A minibinder for a bacterial HEPN domain-containing protein

The target, a bacterial HEPN domain-containing protein or possibly one domain of it, had this sequence: MIEPLGYLDFAKEILDSIPITEIKIRTAVNRAYYAVYLYAADKYSQAKGNDPSIEAIIRSHARFIKELKLEASQPLQTLGNQLNDLKQDREKADYEYRANVSKNSAQKSYFQALHIKQTVDTAFSSFIG

The starting design, a helical minibinder of 91 residues, had this one: DREREERRRELRRLLEREFRRLEREGRRRFREYGISEEDQRYFEQQLRIAFEIAFEHYDGDPENGLDFLRERFRSEMRRAIERAERRRRRQ

The two are predicted to dock like this:
């Protein structure tokens, strides 16, 4: 068993490593995205009482993000939009093998993941009793 | 140690100046697009988070810290505008 935010710690380790390579850079973006996606999905599932129907929603990244963006709640809409932006960074890192992904852009992706974590914590703070 | 403290003081001054500039720009956009007071407060909270991340992580690289803050402003402002426009279309 692992904690989702362990992947965010790993993304930082990769970006701080020497020698840095573009494969490492792309991997860090991937790990940062998955870390905060899983963290958001876990908190969302808990907020919904861990209902089994939520598992189907959170298995699909596109579906989960769509559900967040359809929420009336501003914090959840913001979370969905922020996750969608970082998902686009991850897709570039994963699939656009002819593009260039710089260390600077990956650092920004990592910091956007830190921002998303704060958005998650704020959006679900009412569950703390 | 003293050198790091000087870099952090300089970074804070630069980020605070830019943050105030972005707040003024944000207020103009709030009026232009009719962004609700609740959404304005939430936008400002989000921009504050971006400020703290920039300050924590860019003390040796202030230009990229400023760029991060500007990028977060643009992204969050676009969303606030889109949200306000959706409300208008439903009326």
């Amino acid at each position: 068993m692992i904690e989702p935010l362990g992947y965010l710690d790993f993304a930082k380790e990769i970006l701080d490593s020497i020698p840095i390579t573009e494969i490492k850079i792309r991997t860090a973006v991937n790990r940062a995205y998955y870390a905060v996606y899983l963290y958001a999905a876990d908190k969302y599932s808990q907020a919904k009482g861990n209902d089994p129907s939520i598992e189907a929603i959170i298995r699909s990244h596109a579906r989960f993000i769509k559900e967040l963006k359809l929420e009336a709640s501003q914090p959840l809409q913001t979370l969905g939009n922020q996750l969608n932006d970082l998902k686009q960074d991850r897709e570039k890192a994963d699939y656009e093998y002819r593009a260039n992904v710089s260390k600077n852009s990956a650092q920004k992706s990592y910091f956007q993941a830190l921002h998303i974590k704060q958005t998650v914590d704020t959006a679900f703070s009412s569950f703390i009793g | 140690d003293r050198e790091r403290e000087e870099r952090r003081r300089e970074l804070r001054r630069l980020l605070e100046r830019e943050f105030r500039r972005l707040e003024r720009e944000g207020r103009r956009r709030f009026r232009e697009y009719g962004i609700s007071e609740e959404d304005q407060r939430y936008f400002e909270q989000q921009l504050r988070i971006a400020f703290e991340i920039a300050f924590e992580h860019y003390d040796g690289d202030p230009e990229n810290g400023l760029d991060f803050l500007r990028e977060r402003f643009r992204s969050e402002m676009r969303r606030a505008i889109e949200r306000a426009e959706r409300r208008r279309r439903r009326q």

The site was a largely helical surface of the target. Q74, P75, Q77 and T78 lay at one end, the polar N81, Q82 and D85 in the middle, and K108, F111, L114 and H115 toward the other end. The binder faced it with its second and third helices and the loop between them. All structures and binding outcomes here were computed, not measured. Each round made one or two mutations in the parent, meaning the best design so far.

Round 1 combined F68Y and S75Y in the binder's third helix. F68 had rested against target F111, and S75 had hydrogen-bonded to target D85. There was reason to expect much weaker binding from the pair, and the parent stayed. No reliable bound arrangement emerged. A hydroxyl beside F111 or a bulky ring replacing serine could have been responsible, but their effects could not be separated.

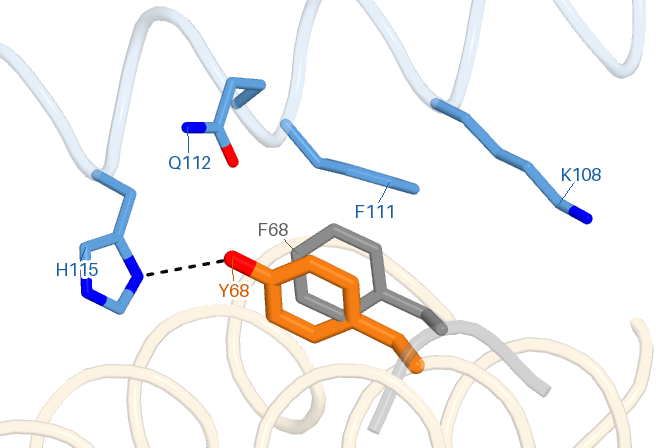
F68Y near target K108, F111, Q112 and H115, with the old side chain gray, the new one orange and target residues blue. Throughout, dashed lines are the polar contacts of just the one model drawn; only those that persist from model to model count as bonds in the text.

Round 2 made H57Y in the second helix, where the histidine had leaned on target F111 and L114. The variant was predicted to underperform the parent badly and was dropped. Its position on the target was uncertain. Tyrosine is longer than histidine, so it may have fitted this spot poorly.

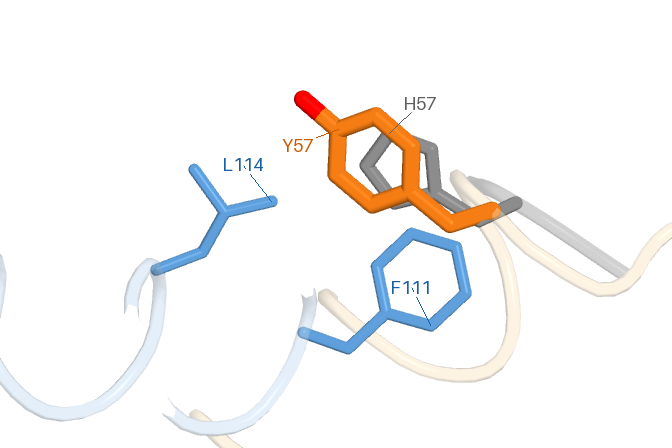
H57Y beside target F111 and L114.

Round 3 paired Y58F in the loop with S75D. Y58 had touched target F111, and S75 had bonded to target D85. The computed effect was to reduce binding sharply, so neither was kept. The complex could not be modelled with confidence. An aspartate facing D85 would invite charge repulsion, although the loss of the tyrosine hydroxyl might also have mattered.

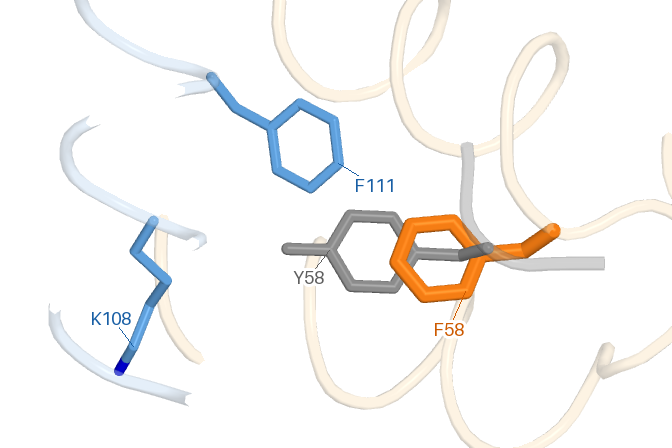
Y58F with target K108 and F111.

Round 4 tried Y42I in the second helix, replacing a ring that lay across target Q74, P75 and T78. Binding was expected to be far weaker, and the tyrosine stayed. No convincing complex was found. Aromatic rings often stack well against proline, and a short, branched isoleucine probably could not cover the same surface.

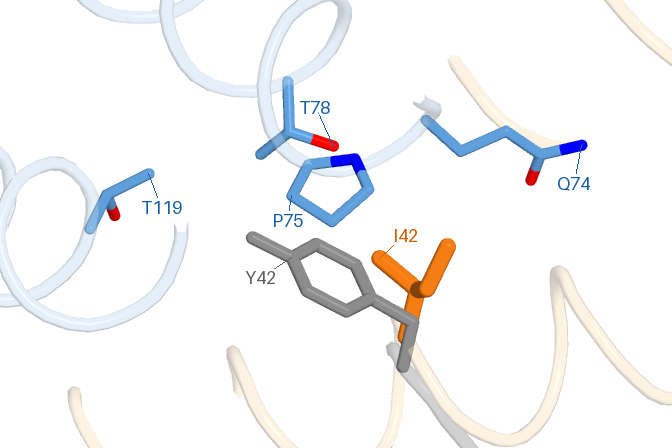
Y42I near target Q74, P75, T78 and T119.

Round 5 introduced Q46K, one turn along that helix, where glutamine had hydrogen-bonded to target Q82 and H115. This binder fell far short of the parent in predicted binding and was discarded. It had no dependable placement. A glutamine amide both donates and accepts hydrogen bonds, whereas lysine only donates and brings a charge, which may have suited these partners poorly.

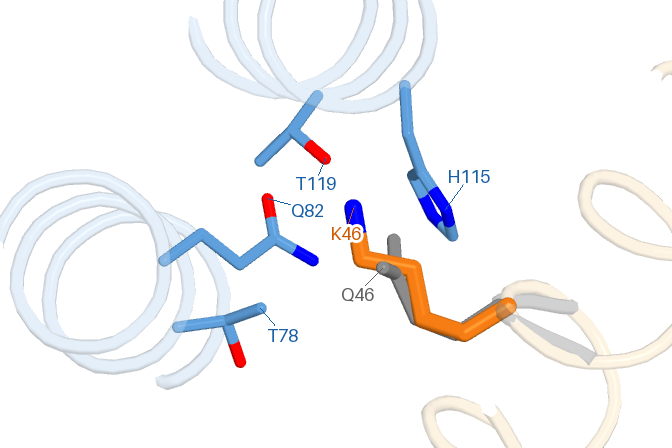
Q46K overlaid on the parent's pose, with target T78, Q82, H115 and T119.

Round 6 made Y42F, removing only the hydroxyl from the ring over target Q74, P75 and T78. The modelled effect was to reduce binding, so the parent remained. Phenylalanine still touched all three residues, and the setback was smaller than with isoleucine. The ring therefore seemed to do much of the work, though the contacts did not reveal what the hydroxyl added.

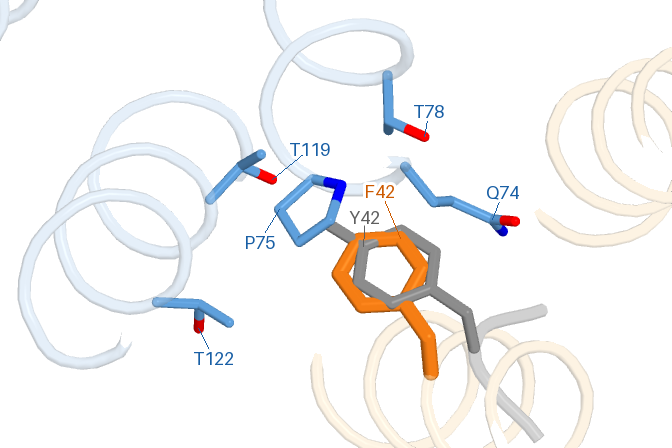
Y42F with target Q74, P75, T78, T119 and T122.

Round 7 brought in D39Q in the second helix, where aspartate had hydrogen-bonded to target Q74. The calculations pointed to much weaker binding, and the mutation was set aside. They gave no trustworthy bound structure. Glutamine can also form hydrogen bonds, but its extra length may have put the amide in the wrong place.

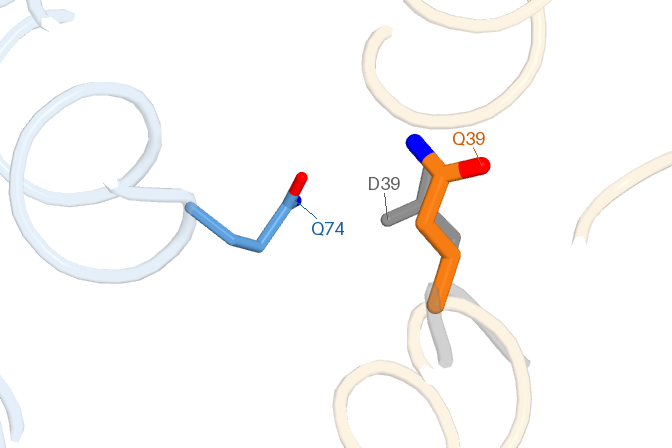
D39Q next to target Q74.

Round 8 tested Y42S, again at the tyrosine covering target Q74, P75 and T78. The variant was predicted to bind far less well than the parent and was not retained. Its docking was unresolved. Serine offered a hydroxyl with neither the ring nor the reach, consistent with a need for a broad aromatic face here.

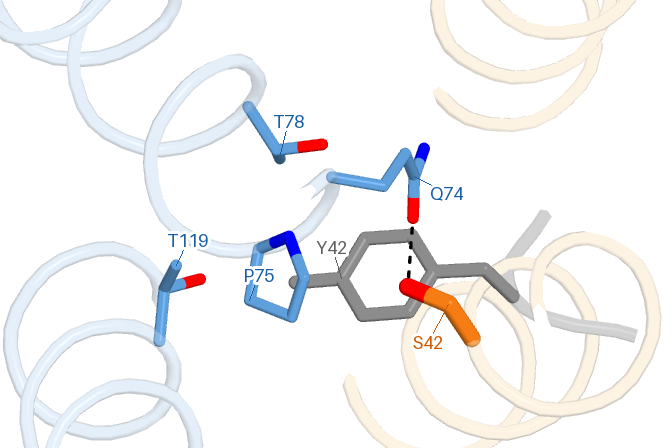
Y42S near target Q74, P75, T78 and T119.

Round 9 combined Y58V with R72S. The loop tyrosine had met target F111, and the third-helix arginine had lain against target Q112. Together they cut predicted binding severely, leaving the parent in place. No well-defined complex resulted. Both mutations shortened side chains and plausibly removed contact surface, but neither could be blamed individually.

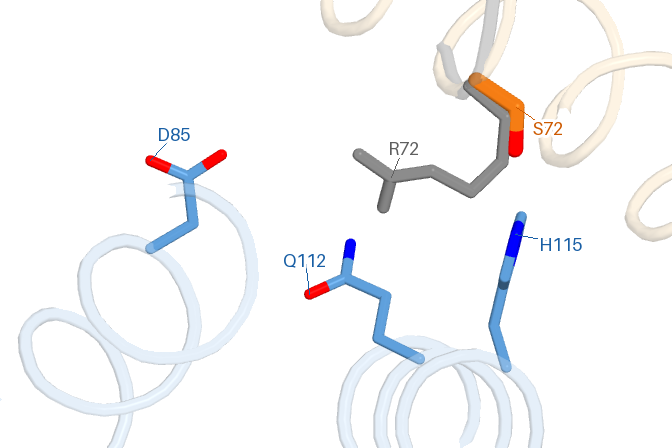
R72S overlaid on the parent's pose, with target D85, Q112 and H115.

Round 10 made H57I, at the histidine beside target F111 and L114. There were grounds to expect far weaker binding, and histidine was kept. The binder again lacked a credible placement. Since both tyrosine and isoleucine fared badly, a hydrophobic replacement was apparently not enough; histidine's compact, flat shape or its polarity may have mattered.

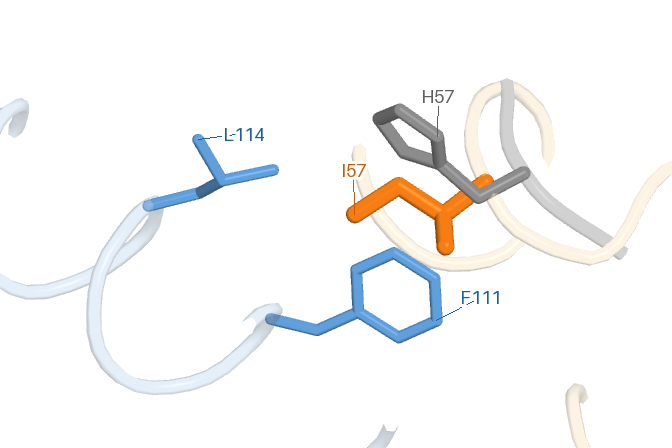
H57I overlaid on the parent's pose, with target F111 and L114.

Round 11 introduced R83Y in the third helix. The arginine had touched target Q74 and hydrogen-bonded to target Q77. This binder was predicted to outbind the parent and became the new parent. Tyrosine lay against Q77 without the old hydrogen bond. A fairly rigid ring may have covered the glutamine better than a flexible, charged chain had.

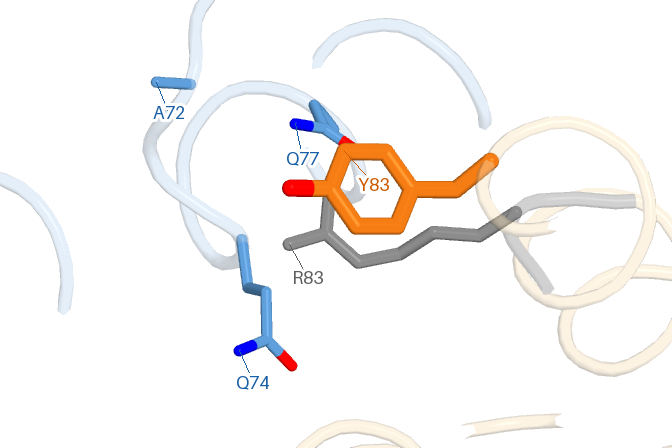
R83Y with target A72, Q74 and Q77.

Round 12 tried N64Q, early in the third helix, where asparagine had only grazed target N104. Its computed effect was to reduce binding, and it was dropped. Yet glutamine both nestled against N104 and hydrogen-bonded to it, so the contacts did not explain the loss. An exposed hydrogen bond often gains little, because water already satisfies both partners.

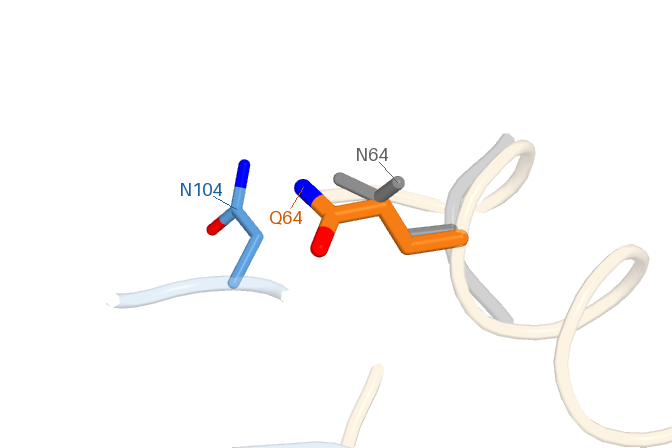
N64Q beside target N104.

Round 13 paired D39S with R86Q. In the parent, D39 had bonded to target Q74, and R86, in the third helix, to the backbone of target K69. There was reason to expect stronger binding, and both mutations were carried forward. S39 kept the Q74 bond, while Q86 bonded to target Q77. Elsewhere, binder D67 and R78 lost salt bridges to target K108 and D85 respectively, and binder E71 no longer nestled against K108. Neutral polar groups may have suited the two glutamines, but neither mutation could be credited alone.

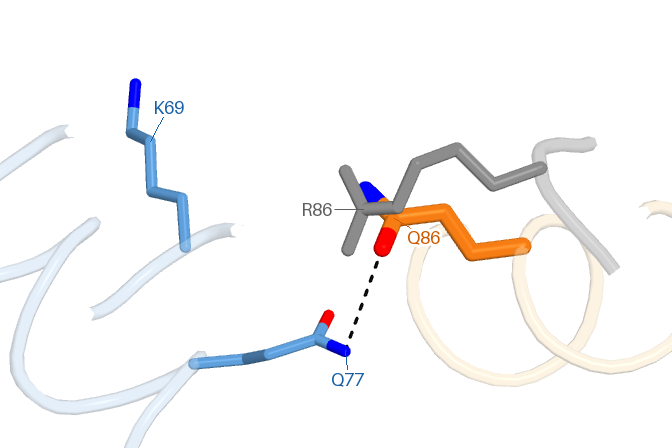
R86Q with target K69 and Q77.

Round 14 made A50N in the second helix, where alanine had just brushed target H115. The variant trailed the parent in predicted binding and was not kept. N50 bonded to H115, and binder R72 to target Q112. However, binder Q46 lost its bonds to target Q82 and T119, and binder E76 lost its bond to Q82. The larger side chain had probably disturbed a polar network worth more than the additions.

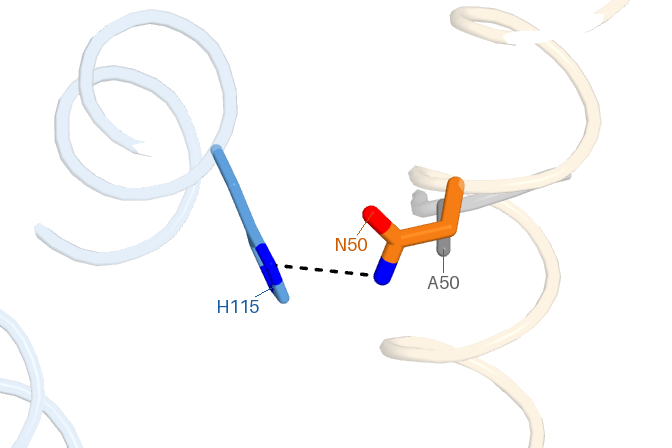
A50N next to target H115.

Round 15 introduced R79Y in the third helix. The arginine had lain along target N81 and Q82 and formed a salt bridge with target D85. The modelled effect was to improve binding, and this variant became the parent. Tyrosine lay against all three residues and hydrogen-bonded to D85. Binder R78 regained its salt bridge to D85, binder E71 settled against target K108 again, and binder E82 bonded to N81. The ring likely added close packing while its hydroxyl kept a polar link to the aspartate.

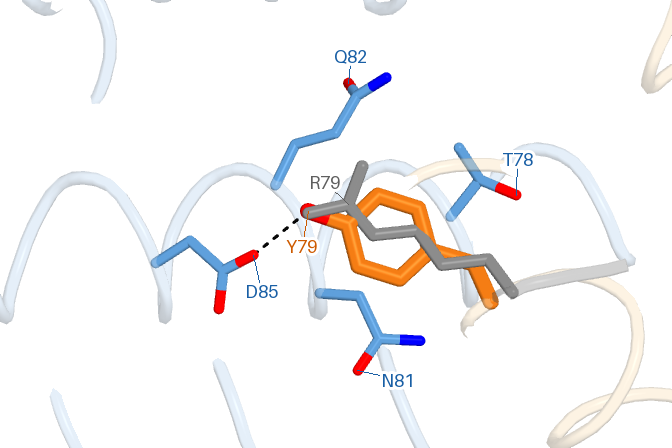
R79Y with target T78, N81, Q82 and D85.

Round 16 tested E23M in the first helix, at a glutamate with no lasting target contact. Binding was expected to be neither stronger nor weaker, so the parent stayed. Methionine also made no consistent contact, which probably explained the indifference.

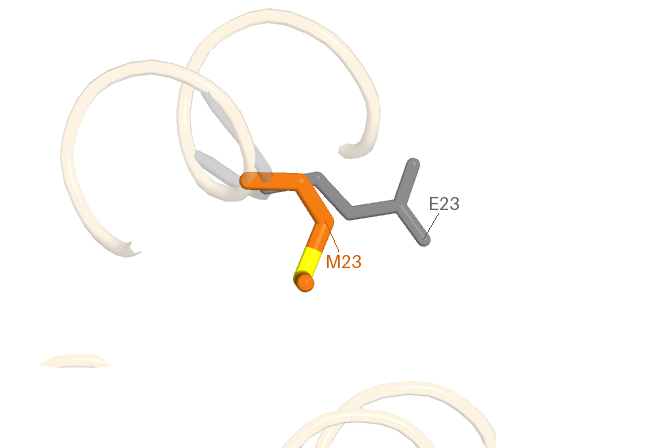
E23M, with no target residue close enough to be drawn.

Round 17 made E76L in the third helix, where glutamate had hydrogen-bonded to target Q82. The variant roughly matched the parent in predicted binding and was not adopted. Leucine gave up that bond and only skimmed target H115. Either the bond was worth little, or the nonpolar side chain compensated for it.

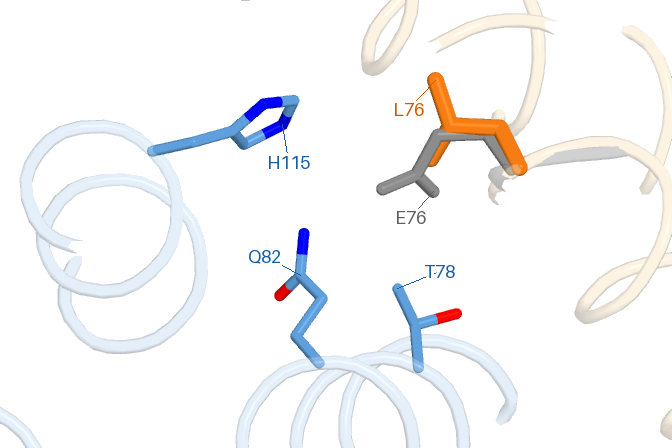
E76L with target T78, Q82 and H115.

Round 18 tried G65H in the third helix, where glycine had made no persistent target contact. It did essentially nothing to computed binding, and the parent remained. H65 reached target F111, and binder D61 and N64 engaged target N104. Meanwhile binder Y58 lost F111 and binder E82 lost target N81, so gains and losses may have cancelled.

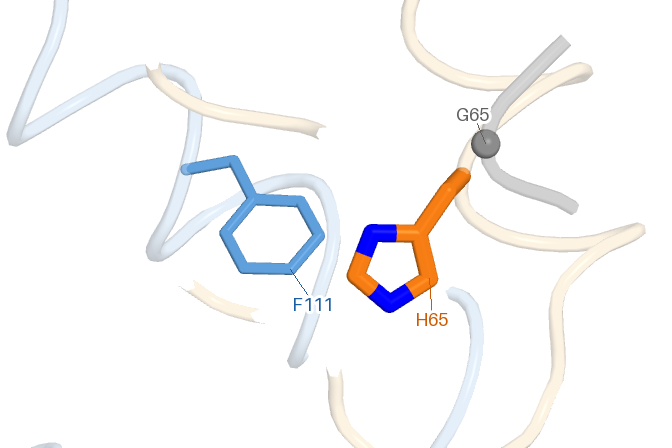
G65H beside target F111.

Round 19 combined I53N with Y83W. I53, in the second helix, had nestled among target F111, L114 and H115. Y83 by then touched target Q74 and Q77 and bonded to the backbone of target A72. The pair was expected to weaken binding and was not kept. N53 exchanged its packing for a hydrogen bond to target Q118. W83 spread over target A72, S73, Q74 and Q77 and made a backbone hydrogen bond with Q77. Binder D67 regained its salt bridge to target K108, while binder Q86 lost its bond to the backbone of target K69. Losing the isoleucine's hydrophobic contact was a plausible cause, but tryptophan was never tested alone.

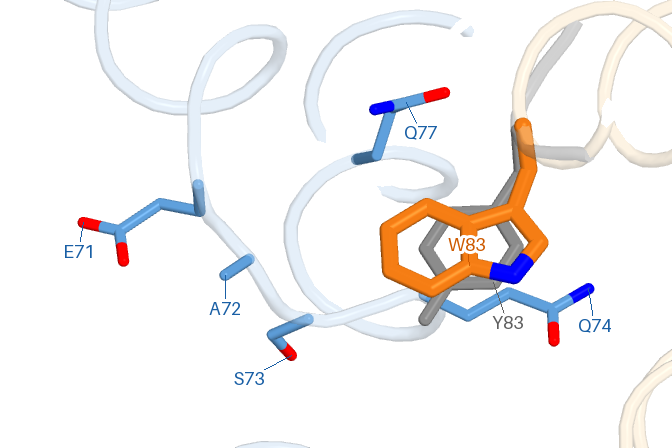
Y83W with target E71, A72, S73, Q74 and Q77.

The best design was therefore the one from round 15, carrying D39S, R79Y, R83Y and R86Q. It was predicted to bind far better than the start, with a confidently modelled interface.

Its sequence was: DREREERRRELRRLLEREFRRLEREGRRRFREYGISEESQRYFEQQLRIAFEIAFEHYDGDPENGLDFLRERFRSEMRYAIEYAEQRRRRQ

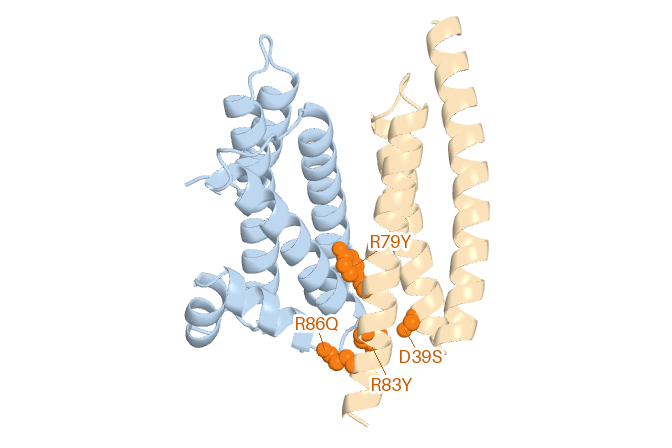
The final complex, with the target pale blue, the binder pale orange and side chains that differ from the start as orange spheres.

Against this target, the predictions favored aromatic cover over the largely polar stretch from Q74 to D85. On the binder, that meant tyrosine at 42 over target P75, at 79 against target N81, Q82 and D85, and at 83 against target Q77. They also favored glutamine at binder position 46, bonded to target Q82, H115 and T119, with a small alanine nearby at 50. Serine at 39 and glutamine at 86 were favored as a pair. Around target F111 and L114, the best design kept binder H57, I53, Y58 and F68, though only the histidine was tested alone.

The predictions argued against removing the ring or hydroxyl at binder position 42, putting lysine at 46 or glutamine at 39, and exchanging H57 for tyrosine or isoleucine. Nor did they reward extra hydrogen bonds for their own sake at 50 or 64. They favored side chains that covered the target's surface while preserving the polar network around them.